Target, the bacterial toxin Doc: MRCVAWRSEWRKRAALDLPQRLRVVHKLQLDELGGQEGVRDEGLLDSALQRPRNQWAYAQADPAMMAAVYAHGIAKNHPFIDGNKRTAGVVCDTFLALNGFLVEASNNEWYEAVLGLAAGEVSDQQFAQWLRDHLVESAR

Starting nanobody, numbered sequentially rather than by an antibody scheme: QVQLQESGGGLVQAGGSLRLSCAASGSISIFMKSTWYRQAPGKQREWVATMTFFDYIAYASSVEGRFTLSRDNAKNTVYLQMNSLKPEDTAVYYCNLSYFFDSYWGQGTQVTVSS

Structure prediction before any mutation:
């Protein structure tokens, strides 16, 4: 039941909101922390948003794998001019929280995990496993 | 530099209500994620509720329908309204506020629910 309810609820929430909210988070962090806002490559951004849907639809990805694919598409491929790593971290964390999953990790652990993903030193699967190892059991 | 102050805990009878506050001070005007946890003596820390920047809110099943998470951005404060309290809600409640790769914890506020 949790798996089925999760997939149905994810489609309602994520499909409606996540693309717009990604752009808002990107702009907000640059307004407060500096750097050049904007999308560097719309094709890479579209790909980053579509890959998790493909993983869900065709590979039956769990929430951690979907979050990892979101983070990878942003952190590694740099669809934005600046702030890609911070945006990747927030999107990953927000996606999991929306689906009732909480990642419990220190700020340094988060930074190191996203940096490794961005540098190509950590694969999507390895990042997803890191997320699974840091999830607090979901009440939802 | 951001500092958190939790307040609103105390002793209350079963069926009662408390409102916890988590106030942030400093240069940050908005948080990406606001989370409440609780830890009862001898137990692991338990997730209670999370609100994202976009006002998506999720609750632990043990508190859903009884607790309400909200915020006042003008005061940089997050609230946990706890209604219909039960003895099993007795714990130290911790607030965690996230700002990108930074997060901040309070020292905790004790909630004790007597029967």
């Amino acid at each position: 039941m949790r798996c089925v309810a999760w997939r149905s609820e994810w489609r309602k929430r994520a499909a409606l909101d996540l693309p717009q909210r990604l752009r808002v988070v990107h702009k907000l962090q640059l307004d407060e922390l500096g750097g050049q806002e904007g999308v560097r490559d719309e094709g890479l951004l579209d790909s980053a948003l579509q890959r998790p849907r493909n993983q869900w639809a065709y590979a039956q990805a769990d929430p951690a794998m979907m979050a990892a694919v979101y983070a990878h598409g942003i952190a590694k491929n740099h669809p934005f001019i600046d702030g890609n790593k911070r945006t990747a971290g927030v999107v990953c964390d927000t996606f999991l929280a929306l689906n009732g999953f909480l990642v419990e990790a220190s700020n340094n652990e988060w930074y190191e995990a996203v940096l490794g993903l961005a540098a190509g030193e950590v694969s999507d699967q390895q990042f997803a496993q890191w997320l699974r190892d840091h999830l607090v059991e979901s009440a939802r | 530099q951001v500092q958190l102050q939790e307040s609103g805990g105390g002793l209350v009878q079963a069926g009662g209500s408390l409102r916890l506050s988590c106030a942030a001070s400093g240069s940050i005007s908005i948080f990406m994620k606001s989370t409440w946890y609780r830890q009862a003596p001898g137990k692991q820390r338990e997730w209670v509720a999370t609100m994202t920047f976009f006002d998506y809110i999720a609750y632990a099943s043990s508190v859903e329908g009884r607790f309400t998470l909200s915020r006042d951005n003008a005061k940089n404060t997050v609230y946990l309204q706890m209604n219909s309290l039960k003895p099993e809600d007795t714990a130290v409640y911790y607030c965690n506020l996230s700002y990108f790769f930074d997060s901040y914890w309070g020292q905790g506020t004790q909630v004790t629910v007597s029967s």

All structures here are computed, and every effect on binding is a prediction rather than a measurement.

The first candidate, F53W/I57W/F101Y, was predicted to bind Doc less avidly than the starting nanobody, which served as the reference until a candidate improved on it. Binder Phe53 in CDR2 had rested on target Leu28, Ile57 had made little contact, and Phe101 in CDR3 had nestled against target Trp110, Tyr111 and Val114. The larger replacements may have fitted poorly, but the variant could not be placed reliably.

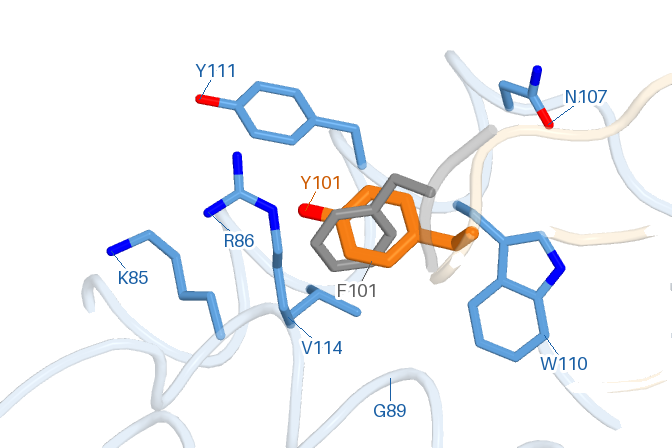
F101Y, laid onto the earlier pose near target Trp110, Tyr111 and Val114, with the old side chain gray, the new one orange and target residues blue. Only one of the repeated predictions is pictured each time, with dashes for its possible hydrogen bonds; the text counts only contacts that most of the models share.

The F54Y/Y59V/Y99D candidate showed far poorer predicted binding. Binder Phe54 had packed against target Arg21, Val24 and Val25, while binder Tyr99 had hydrogen-bonded to target Glu32. Position 59 was peripheral. With three mutations and no dependable pose, none could be singled out.

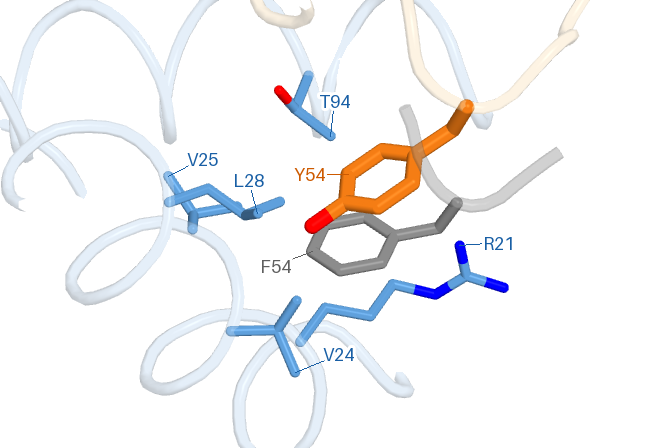
F54Y beside target Arg21, Val24 and Val25.

Binding after K33Y/Y99N was computed to be far weaker. The mutations removed the CDR1 lysine that formed a salt bridge with target Asp93 and the CDR3 ring lying against target Glu32 and Leu33. Losing the charge pair was a plausible cause, though the new pose was uncertain.

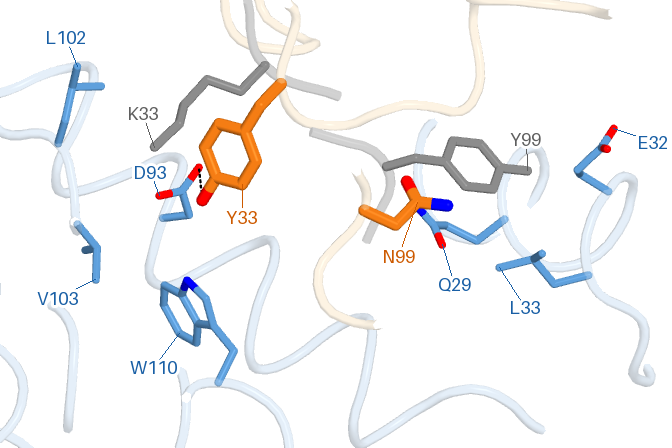
K33Y/Y99N with target Glu32, Leu33 and Asp93.

Relative to the reference, Y56I/F100M made the modelled interaction far stronger, and both mutations were carried forward. As the pose shifted, binder position 56 left target Arg21 for Ala97 and Leu102. Binder Met100 kept the old ring's contacts with target Arg86 and Val90, reached Gly89, Asp93 and Trp110, and hydrogen-bonded through its backbone to Asn107. A flexible chain may follow this helical surface better than a rigid ring, although neither mutation was tested alone.

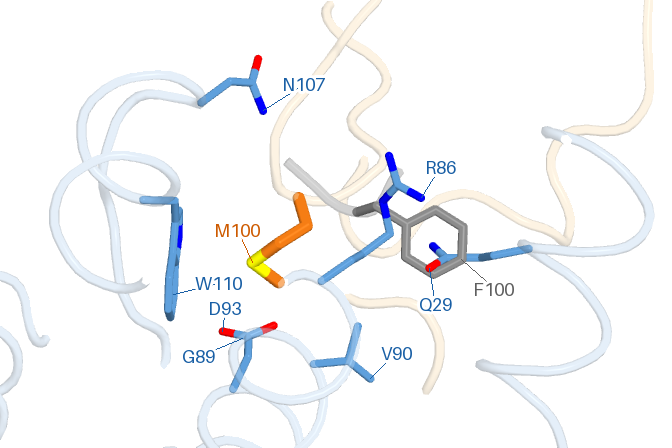
F100M among target Arg86, Gly89, Val90 and Trp110.

The F54N/I56Y candidate was expected to bind less avidly than the new reference. Binder position 54 traded packing on target Arg21, Val25 and Thr94 for a hydrogen bond to the Ala97 backbone. The restored Tyr56 met target Gly100 instead of Ala97 and Leu102. In the shifted pose, the new contacts apparently did not repay the lost packing.

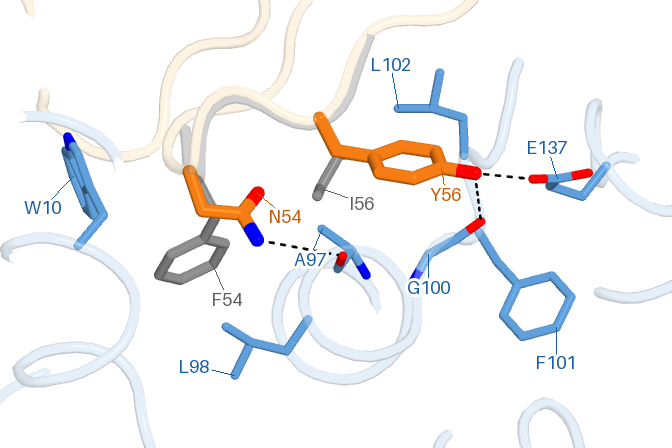
F54N/I56Y near target Ala97 and Gly100, with the old binder laid onto the new pose.

The M32H/T52Y/F54N candidate showed better predicted binding and became the reference. Binder His32 kept methionine's contact with target Val90 and added a hydrogen bond to Asp93. Binder Tyr52 spread over target Asp93, Thr94, Ala97 and Leu102, where threonine had reached only Leu102. The pose moved, and binder Asn54 lay against target Arg21. F54N had now appeared in both a loss and a gain, so its own effect remained unclear.

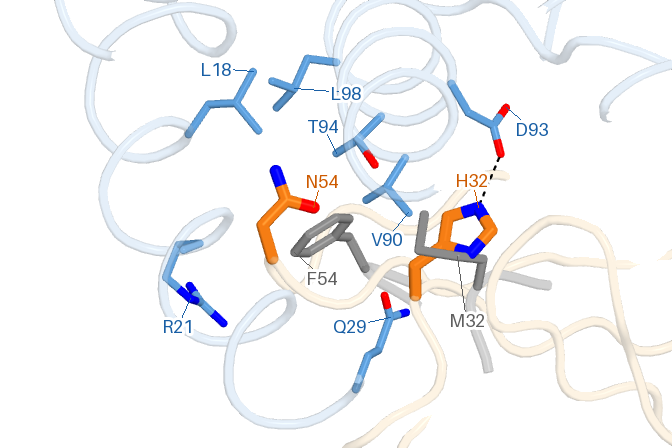
M32H/F54N with target Arg21, Val90 and Asp93.

Predicted binding after H32L/F101W/D102H was far weaker. Leucine could not supply binder His32's hydrogen bond to target Asp93, and tryptophan may have been too bulky for the site of binder Phe101. Position 102 had only grazed Doc. No reliable pose emerged to check these ideas.

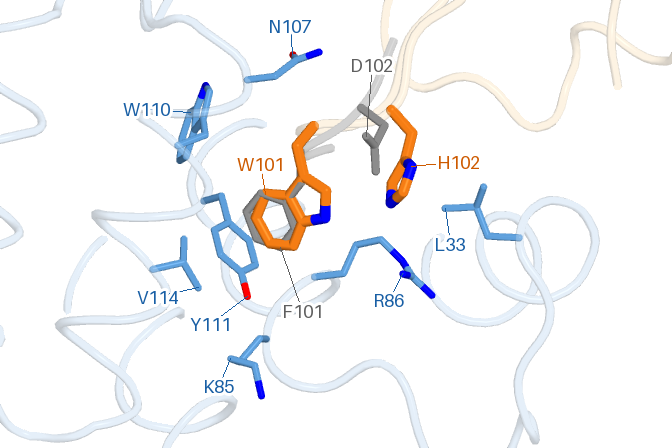
F101W/D102H near target Arg86, Asn107 and Trp110.

Compared with the reference, Y52E/Y99F/F101M made the computed interaction far weaker. Binder Glu52 put a negative charge beside target Asp93, where tyrosine had packed, probably causing repulsion. In the altered pose, binder Phe99 lacked the earlier backbone hydrogen bond to target Arg86, and binder Met101 no longer reached target Tyr111 or Val114.

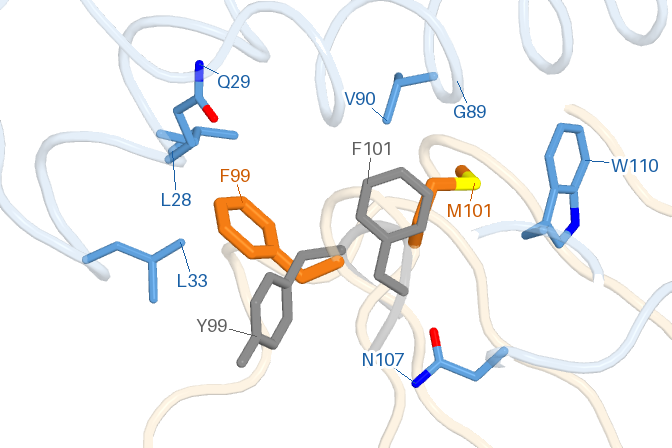
Y99F/F101M with target Gln29, Leu33, Gly89 and Trp110.

The F53H/D102T candidate was predicted to bind less avidly than the reference. Binder Phe53 had come to sit among target Arg21, Leu22, Val25, Val90 and Thr94, but histidine retained only Val25. Position 102 made little contact either way, which suggested that the smaller, more polar ring suited this largely hydrophobic patch poorly.

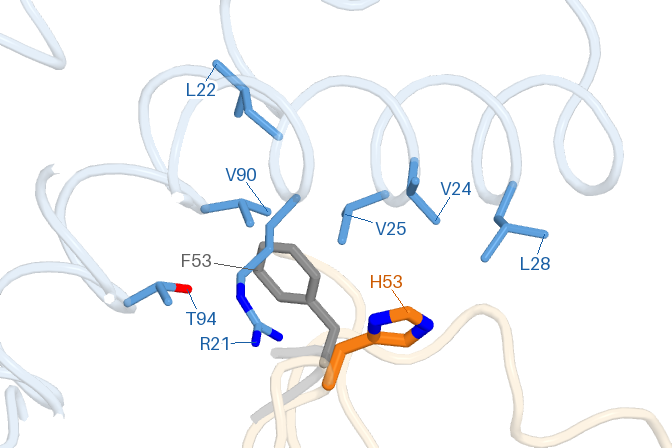
F53H among target Leu22, Val25, Val90 and Thr94.

The A58I/Y99D candidate showed better modelled binding and took over as the reference. Binder Ile58 packed against target Leu102 and Ser138, which alanine had scarcely reached. Binder Asp99 gave up aromatic packing for a salt bridge with target Arg86, and its backbone hydrogen-bonded to Gln29 as well as Arg86. Either mutation could have helped. Y99D had been part of an earlier large loss, but with different partners and before the pose shifted.

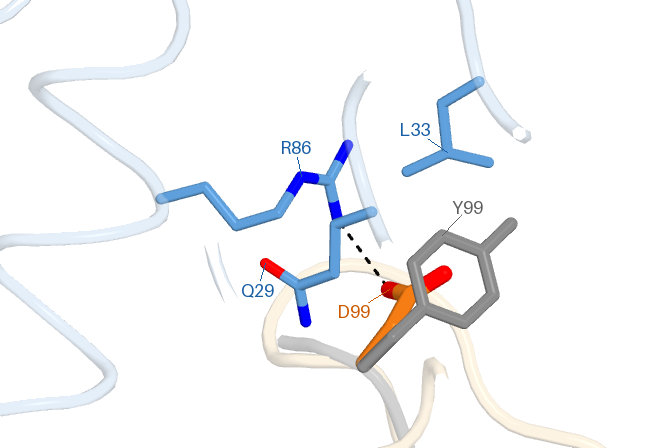
Y99D beside target Gln29, Leu33 and Arg86.

Binding after F53L/D102E was predicted to be far weaker. Binder Leu53 held on to target Val25 and Thr94 but lost Leu18, Arg21, Leu22 and Val90, hinting that hydrophobicity without the broad ring was insufficient. Binder Glu102 also lacked the backbone hydrogen bond that aspartate had by then formed with target Asn107.

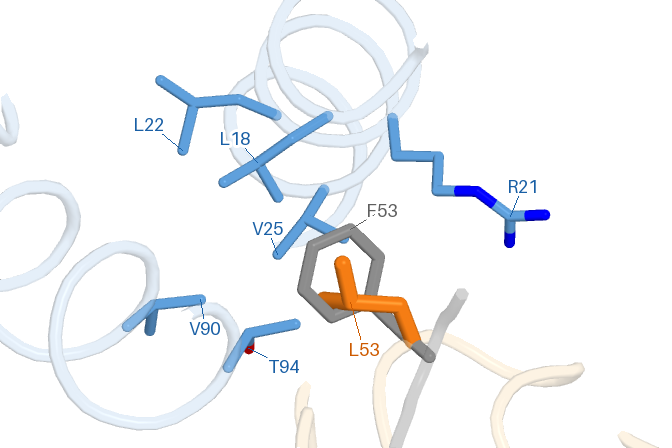
F53L among target Leu18, Leu22, Val25 and Thr94.

Relative to the reference, I30S/D99S weakened the predicted interaction. Binder Ile30 in CDR1 had lain along target Leu28, Gln29 and Glu32, a stretch that serine only brushed. Binder Ser99 touched target Glu32 but had no charge to pair with Arg86. Both losses probably mattered.

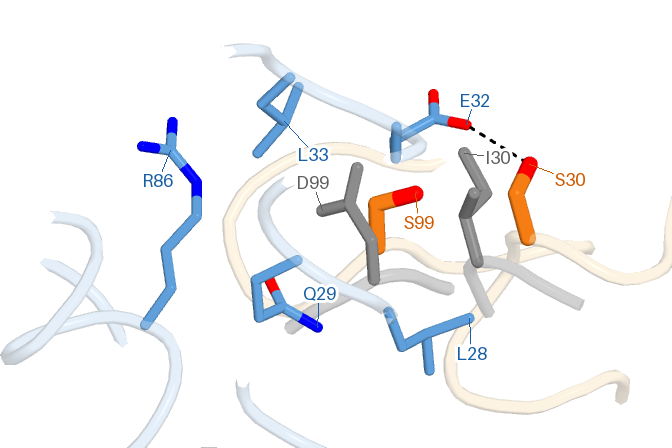
I30S/D99S with target Leu28, Glu32 and Arg86.

The N54H/F101N candidate was expected to bind far less avidly than the reference. Binder His54 lost asparagine's contact with target Arg21 and found no lasting replacement. Binder Asn101 merely skimmed the site that phenylalanine had filled, as might be expected of a small polar amide facing target Trp110, Tyr111 and Val114.

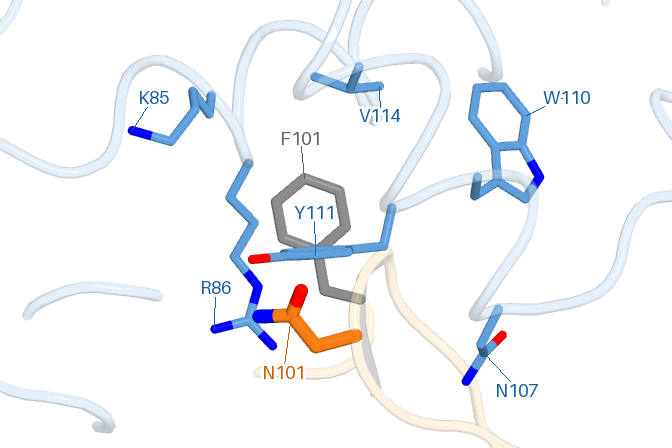
F101N near target Trp110, Tyr111 and Val114.

Computed binding after K33R/M100I was weaker. Binder Arg33 preserved the salt bridge to target Asp93 and added a hydrogen bond to the Val103 backbone, while binder Ile100 touched the same residues as methionine. Contacts elsewhere were both gained and lost, leaving no clear explanation.

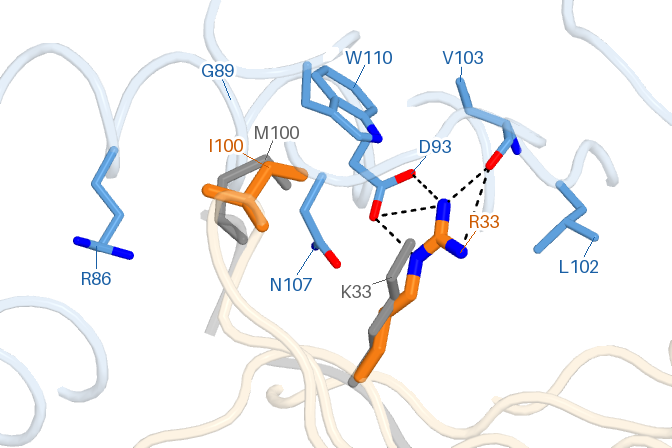
K33R/M100I with target Asp93, Val103 and Trp110.

Against the reference, S29P/Y52N/D55P made the modelled interaction far weaker. Binder Asn52 left tyrosine's site on target Asp93, Thr94 and Ala97 for Leu102, and D55P removed a salt bridge to target Arg21. Position 29 stayed marginal. Prolines restrict the backbone, which may have contributed to the accompanying shift in pose.

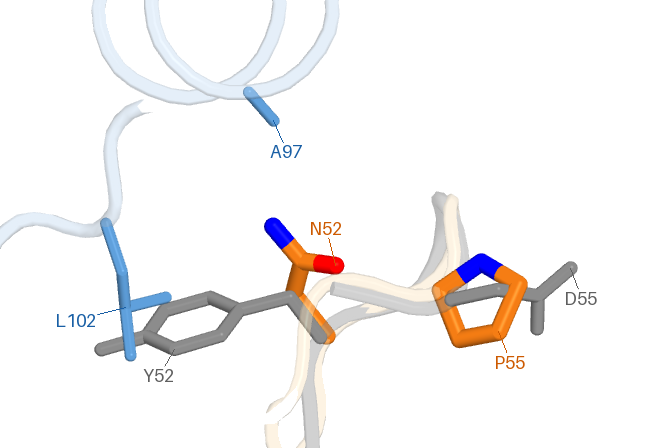
Y52N/D55P near target Ala97 and Leu102, with the old binder laid onto the new pose.

The Y52F/I58T/S98Y candidate showed far poorer predicted binding. Binder Phe52 retained tyrosine's packing, so suspicion fell on the other mutations. Binder Thr58 lost target Leu102, and binder Tyr98 replaced serine's hydrogen bond to target Asn107 with a bulky ring against Asn107 and Trp110.

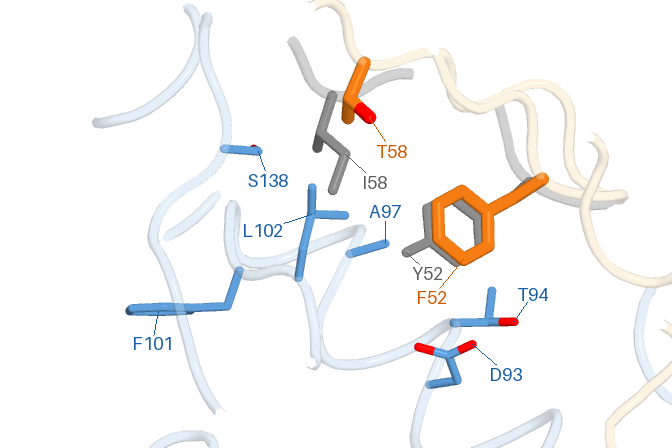
Y52F/I58T with target Asp93, Ala97, Leu102 and Ser138.

Binding after K33Y/Y59V was computed to be far weaker. Binder Tyr33 still hydrogen-bonded to target Asp93, but the salt bridge was gone, as was the bond from binder His32. Binder Val59 lost the main-chain hydrogen bond to target Ala139. A neutral donor seemed a poor substitute for lysine, though K33Y was never tested alone.

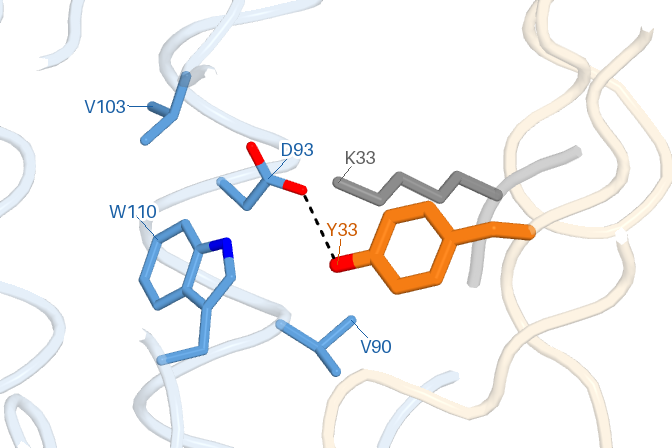
K33Y beside target Val90, Asp93 and Val103.

The best design overall was therefore the A58I/Y99D candidate. It carried M32H/T52Y/F54N/Y56I/A58I/Y99D/F100M relative to the starting nanobody and was predicted to bind far better, with a confidently modelled interface.

Its sequence: QVQLQESGGGLVQAGGSLRLSCAASGSISIFHKSTWYRQAPGKQREWVATMYFNDIIIYASSVEGRFTLSRDNAKNTVYLQMNSLKPEDTAVYYCNLSDMFDSYWGQGTQVTVSS

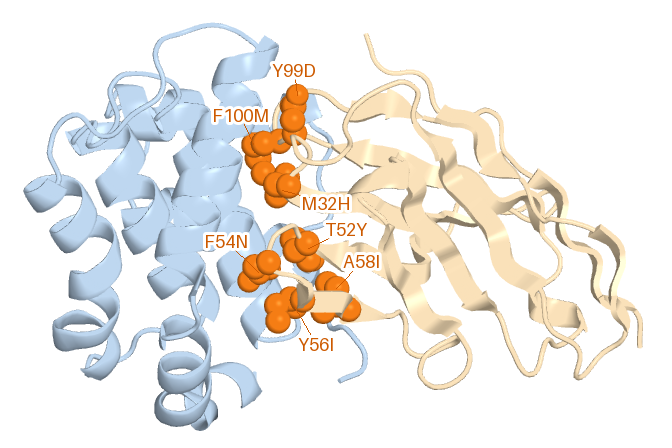
The final complex, with Doc pale blue, the nanobody pale orange and side chains that differ from the start as orange spheres.

The predictions favored a binder with phenylalanine at both 53 and 101, the first against target Leu18, Leu22, Val25 and Val90, the second against target Trp110, Tyr111 and Val114. Around these they favored a flexible methionine at binder position 100, an aromatic ring at 52, and isoleucines at 30, 56 and 58 to extend the nonpolar packing.

They also favored complementary polar groups: binder Lys33 and His32 at target Asp93, binder Asp99 at target Arg86, binder Asp55 at target Arg21, and the binder's small Ser98 at target Asn107.

Because mutations always came in groups, these preferences remain inferences. With that caution, the predictions argued against replacing either key phenylalanine, placing an acid beside target Asp93, removing salt bridges, or exchanging well-packed hydrophobic side chains for small polar ones at binder positions 30, 52 and 58.